Interviewer: The target is the plasmid pRiA4b Orf3-like domain-containing protein from Hyphomicrobiales.
Target sequence: MFKASNAVQIHISLDEIEPEVWRRLVLPSDWNLEHLHLAIQAAFNWWNYHLHEFRIGGLRYGDVELLSDGDADDPRVFDFRGVRLRDFDQGAIFGYLYDFGDSWSHSIEVEEFLALDTAPKLGTCIDGARARPPEDVGGVPGYERFLEIMSDKADLKPSAGVVDISTLSGLTSMSRTRMSATL
Starting nanobody, numbered sequentially along the chain: QVQLVESGGGLVQAGGSLRLSCAASRRMFKYYDMAWFRQAPGKEREFVAKINHKGDSTTYGDSVKGRFTISRDNAEYLVYLQMDSLKPEDTAVYYCAAIHGVGDGWSEEFFEYWGQGTQVTVSS
All structures and binding effects discussed here are computed, not measured. On this starting design, the first current lead, what does Glu112Ile do in CDR3, the third binding loop?

Designer: The predicted effect is negative, so the current lead stays as it is. Glu112 only grazes the target's Arg55, and isoleucine gets no reliable placement there. A likely reason is charge: glutamate can attract a nearby arginine, while isoleucine cannot.

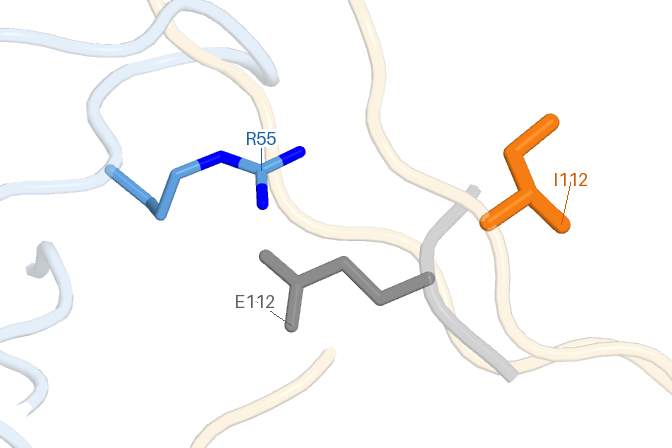
Glu112Ile, with the old side chain in gray, the new one in orange and the target's Arg55 in blue, the variant laid onto the earlier design's pose. Here and below, any dashes link polar atoms that lie close in one sampled model; the discussion ignores those that don't recur across predictions.

Interviewer: Next is Lys30Arg, in CDR1, the first binding loop. How does that variant fare?

Designer: It is predicted to leave binding about unchanged, and it is not carried forward. Lys30 forms a salt bridge with the target's Glu20, and Arg30 forms the same one. Both side chains are positively charged, which probably explains why the swap matters so little.

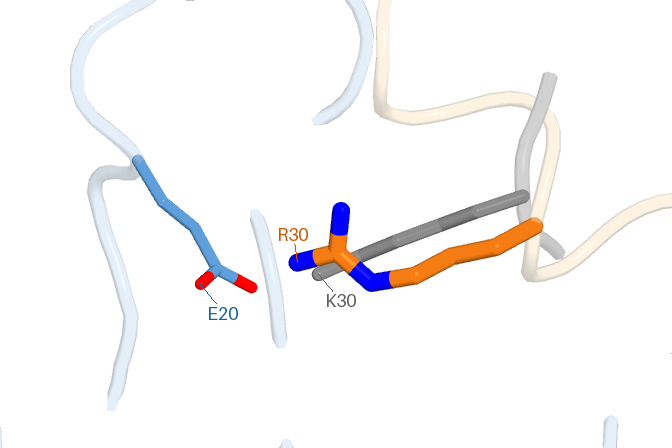
Lys30Arg beside the target's Glu20.

Interviewer: Now four edits at once: Arg27Val and Tyr31His in CDR1, with Phe110Gln and Glu112Gln in CDR3. What happens?

Designer: Together they are predicted to diminish binding, and the current lead stands. In that lead, Arg27 pairs with the target's Glu18 and also rests against Glu20. Tyr31 covers Ser13, Ile93 and Ser107 and hydrogen-bonds to Glu20, while Phe110 lies over Gly57, Gly58 and Leu59. None of the replacements has a dependable modelled position. The set removes charge and aromatic surface together, a plausible cause, but the variant cannot say which edit does the harm.

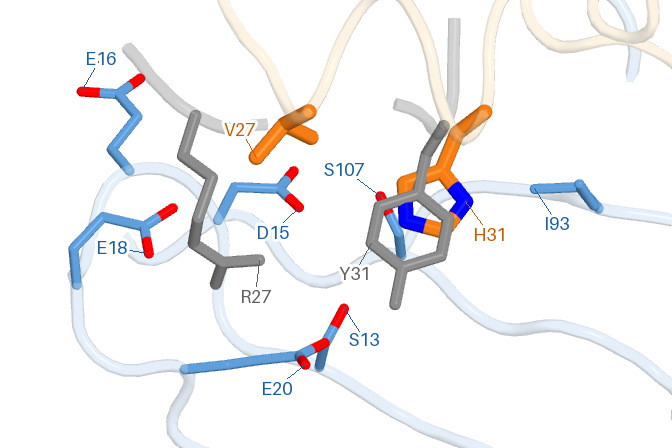
Tyr31His and Arg27Val near target residues including Glu18, Glu20, Ile93 and Ser107.

Interviewer: What about Arg26Leu, also in CDR1?

Designer: This edit is predicted to destabilize the complex, so it is dropped. The side chain of Arg26 hydrogen-bonds to the backbone of the target's Glu16, packs against that residue and forms a salt bridge with Glu144. Leucine has neither the charge nor the polar groups to replace those bonds, which probably accounts for the loss.

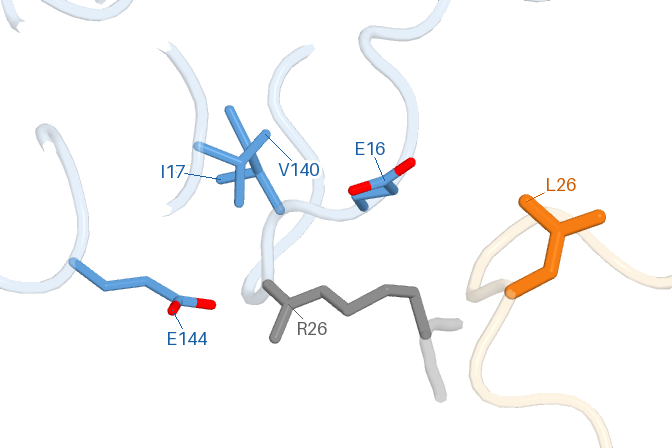
Arg26Leu near the target's Glu16, Ile17, Val140 and Glu144.

Interviewer: And Tyr31Lys?

Designer: Worse than the current lead, by prediction, and not kept. Tyr31 lies against the target's Ser13, Ile93 and Ser107 and hydrogen-bonds to Glu20. Lysine could in principle be drawn to Glu20, but it has no aromatic ring to cover the other three. The ring is probably what is missed, although the new side chain's position is uncertain.

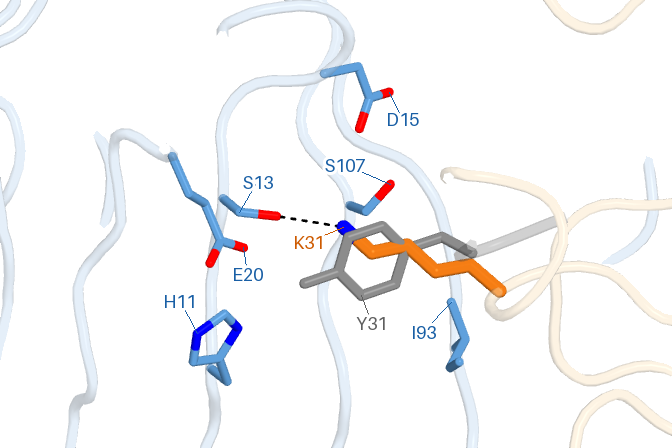
Tyr31Lys near target residues including Ser13, Glu20, Ile93 and Ser107.

Interviewer: Gly101Phe puts a large side chain into CDR3. What is the outcome?

Designer: The predicted effect is negative, and glycine stays. Gly101 makes only marginal contact with the target's Ile93. One might hope that phenylalanine would add greasy contact there, but no trustworthy arrangement emerges. Its bulk may simply not fit.

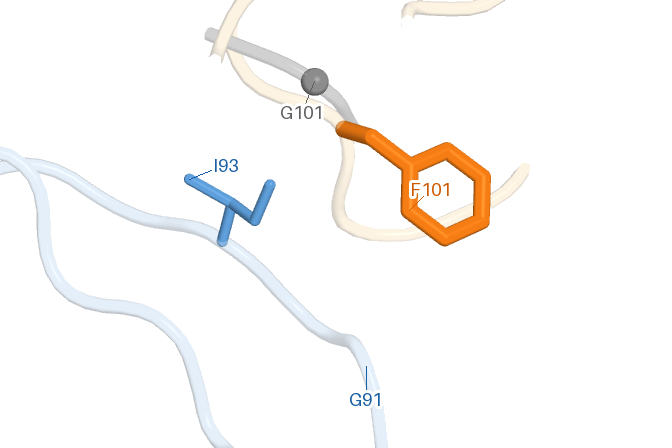
Gly101Phe near the target's Gly91 and Ile93.

Interviewer: Another group: Arg26Ser, Arg27Glu and Tyr31Phe in CDR1, with Gly101Pro in CDR3. How does it compare?

Designer: The group is predicted to weaken binding, and nothing from it is carried forward. It gives up the positive charges that meet the target's Glu16, Glu18 and Glu144, as well as the tyrosine hydroxyl. Arg27Glu also puts a negative charge where the target is already acidic, so repulsion is a reasonable suspicion. Still, the four edits come together, and none can be singled out.

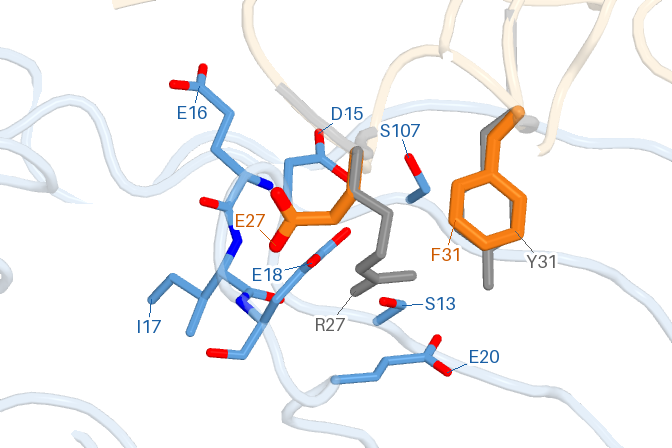
Tyr31Phe and Arg27Glu near target residues including Glu16, Glu18 and Glu20, the variant laid onto the earlier design's pose.

Interviewer: Arg27Lys keeps the positive charge. What does the prediction say?

Designer: It is predicted to diminish binding, so Arg27 remains. The arginine pairs with the target's Glu18 and packs on Glu18 and Glu20; the lysine has no settled pose. Since the charge is conserved, charge alone cannot explain the drop. Arginine's larger head group may matter, but the contacts don't prove it.

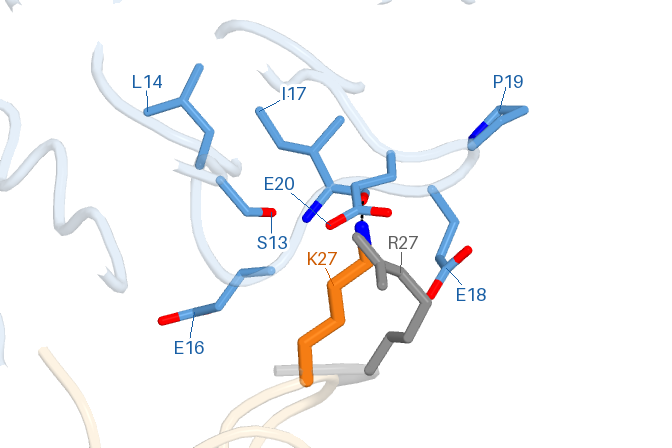
Arg27Lys near target residues including Glu16, Glu18 and Glu20.

Interviewer: Gly101Ile, then, back in CDR3?

Designer: It is predicted to destabilize the complex, and the current lead is unchanged. As before, glycine barely meets the target's Ile93, and the isoleucine has no well-defined place. Added bulk is again the likeliest problem.

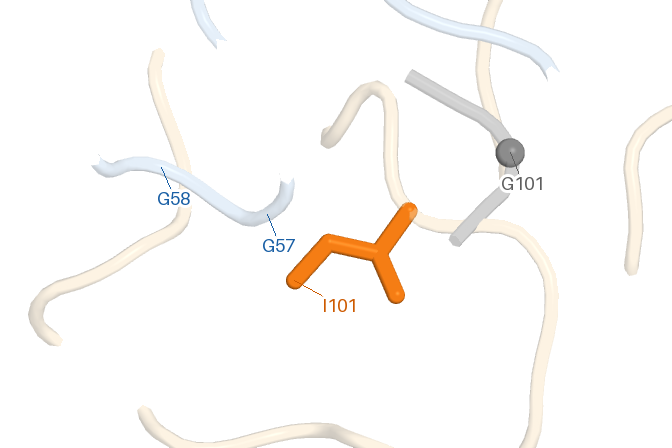
Gly101Ile near the target's Gly57 and Gly58, the variant laid onto the earlier design's pose.

Interviewer: How does Arg27Ile do?

Designer: Predicted binding gets worse, and the edit is rejected. Arg27 holds its salt bridge with the target's Glu18 and its packing on Glu18 and Glu20. Isoleucine is uncharged and cannot pair with an acid, a fair explanation for the loss.

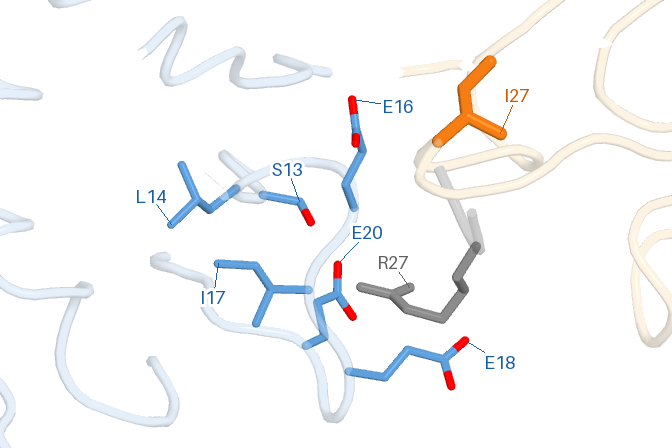
Arg27Ile near target residues including Glu16, Glu18 and Glu20, the variant laid onto the earlier design's pose.

Interviewer: Phe110Leu trims a CDR3 side chain. What follows?

Designer: The edit is predicted to boost binding, and this variant becomes the current lead. Phe110 packs on the target's Gly57, Gly58 and Leu59, whereas Leu110 packs on Gly58 alone. Elsewhere, the binder's Val102 gains contact with the target's Ile56, and Arg26 loses its hydrogen bond to Glu16's backbone. With fewer contacts at position 110 itself, the gain may come from a smaller side chain letting the loop settle better.

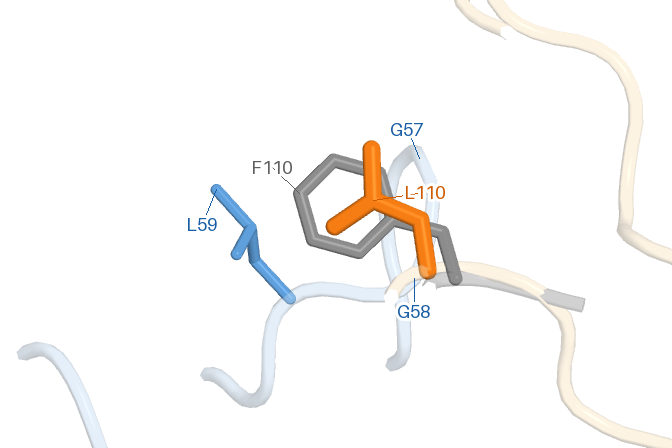
Phe110Leu near the target's Gly57, Gly58 and Leu59.

Interviewer: On that new lead, what does Tyr31Val do?

Designer: The predicted effect is strongly negative, and Tyr31 stays. It covers the target's Ser13, Ile93 and Ser107 and hydrogen-bonds to Glu20. Valine is greasy but small, with no ring and no hydroxyl, so it probably cannot do either job.

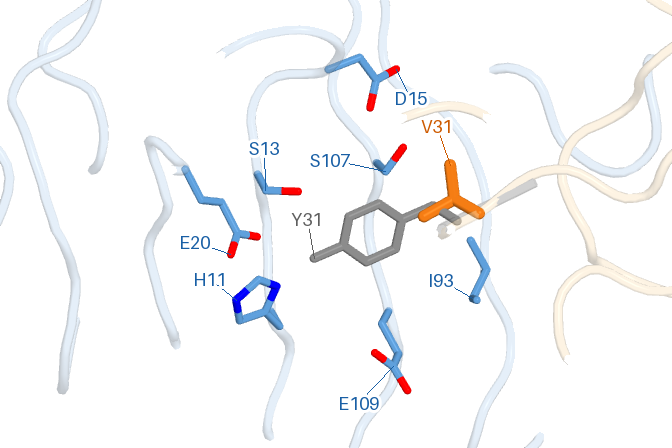
Tyr31Val near target residues including Ser13, Glu20, Ile93 and Ser107.

Interviewer: And its neighbor, Tyr32Asp?

Designer: This one is predicted to destabilize the complex severely, so it goes no further. Tyr32 hydrogen-bonds to the target's Asp15. Putting an aspartate there sets one negative charge near another, and repulsion is the likely reason.

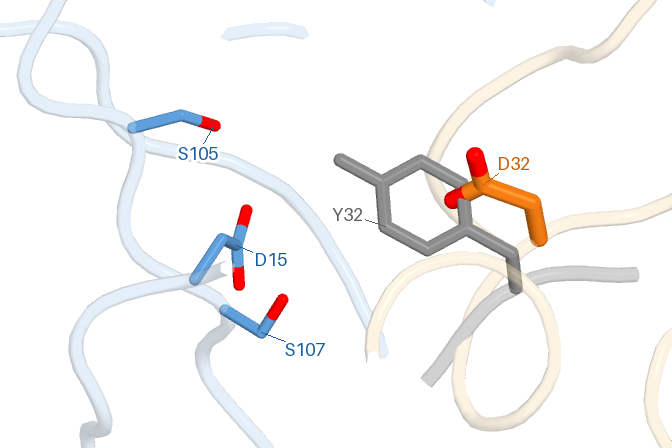
Tyr32Asp near the target's Asp15, Ser105 and Ser107.

Interviewer: Arg27Ile comes up again, this time with Leu110 in place. What is the result?

Designer: Predicted binding falls here too, and Arg27 is retained. In this lead the arginine still pairs with the target's Glu18 and packs on it. Isoleucine again offers no charge, so the same inference holds in both backgrounds.

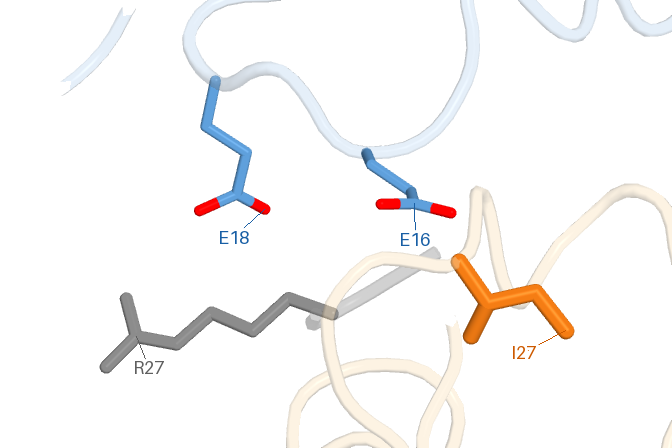
Arg27Ile near the target's Glu16 and Glu18, the variant laid onto the earlier design's pose.

Interviewer: What does Asp33Gly do, at the far end of CDR1?

Designer: It is predicted to stabilize the complex, and it joins the current lead. Neither Asp33 nor Gly33 has a lasting contact with the target, so any benefit must be indirect. In CDR3, Ile99 now packs on the target's Gly58 and His100 on Ser107, while Val102 lets go of Ile56. The contacts don't show why losing the aspartate brings this about.

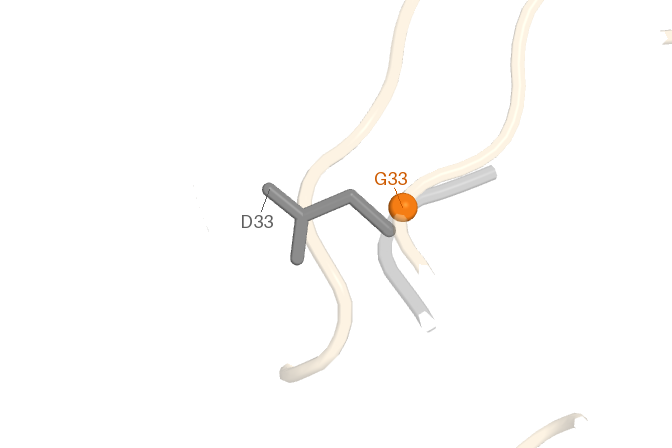
Asp33Gly, with no target residue close enough to be drawn.

Interviewer: With Gly33 in place, how does Arg27Asn perform?

Designer: The predicted effect is positive, and Asn27 enters the current lead. Just before this edit, Arg27 only packs on the target's Glu18, with no salt bridge listed. Asn27 keeps that packing, and its side chain hydrogen-bonds to the backbone of Glu16. Lys30 also regains its salt bridge with Glu20. A short polar side chain that can hydrogen-bond may suit this background better than an arginine without its ion pair.

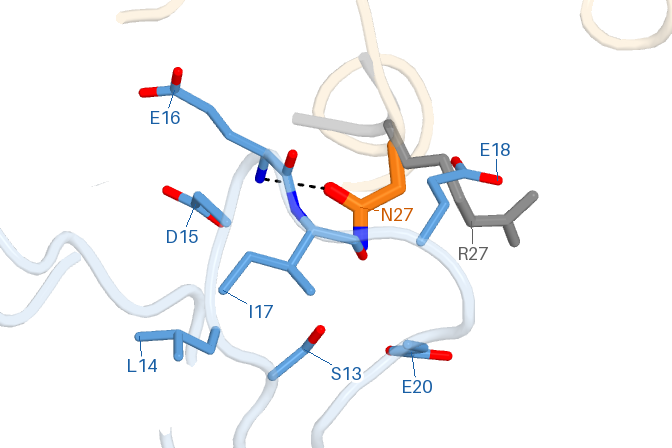
Arg27Asn near target residues including Glu16, Glu18 and Glu20.

Interviewer: Consider a set: Asn27Arg in CDR1, with Val102Asn, Trp106Val and Tyr113Ser in CDR3. What is its effect?

Designer: The set is predicted to boost binding, and all four edits are carried forward. Arg27 returns with a side-chain hydrogen bond to the backbone of the target's Ile17, a salt bridge with Glu18 and packing on Glu20. Positions 102 and 106 touch nothing steadily before or after, and Ser113 gives up a faint contact with Ser105. The backbones of the binder's Glu109 and Leu110 now hydrogen-bond to the target's Arg55, though Lys30 and Tyr31 lose their bonds to Glu20. The restored ion pair probably helps, but no variant separates it from the CDR3 edits.

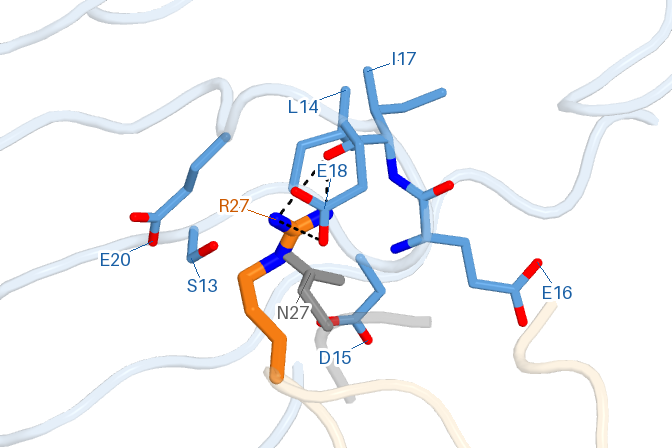
Asn27Arg near target residues including Glu16, Ile17, Glu18 and Glu20.

Interviewer: Which design is the overall best?

Designer: This one, the current lead after that set. It is predicted to bind far better than the starting design, with moderate confidence in its modelled interface. It differs from the start by Asp33Gly, Val102Asn, Trp106Val, Phe110Leu and Tyr113Ser.
Final design: QVQLVESGGGLVQAGGSLRLSCAASRRMFKYYGMAWFRQAPGKEREFVAKINHKGDSTTYGDSVKGRFTISRDNAEYLVYLQMDSLKPEDTAVYYCAAIHGNGDGVSEELFESWGQGTQVTVSS

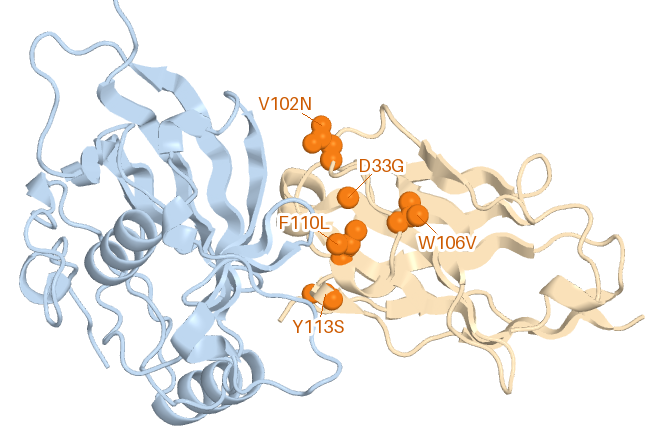
The whole final complex, with the target in pale blue, the binder in pale orange and the side chains that differ from the start as orange spheres.

Interviewer: So what does this target want from a binder?

Designer: The predictions favor a CDR1 that answers the target's acidic stretch, Asp15 to Glu20. Position 26 favors arginine over leucine, and position 30 accepts either lysine or arginine. Position 27 depends on its surroundings: arginine beats lysine and isoleucine early on, asparagine beats arginine once Gly33 is present, and arginine returns successfully only alongside three other edits.

Tyrosine is favored at 31, where lysine and especially valine do worse. In the final model it packs on the target's Ser13, Ile93 and Ser107 and hydrogen-bonds to His11. Tyrosine also suits 32, beside Asp15, where an acid is best avoided.

In CDR3, the predictions favor keeping glycine at 101, not phenylalanine or isoleucine, and a medium-sized greasy leucine at 110 over phenylalanine. Glutamate at 112 looks better than isoleucine near the target's Arg55. His100, never edited, packs on Ile93, Phe94, Gly95 and Ser107, so it seems worth keeping.

Glycine at 33 is favored for reasons the contacts leave open. The changes at 102, 106 and 113 are supported only as part of a group, so their separate value remains unknown.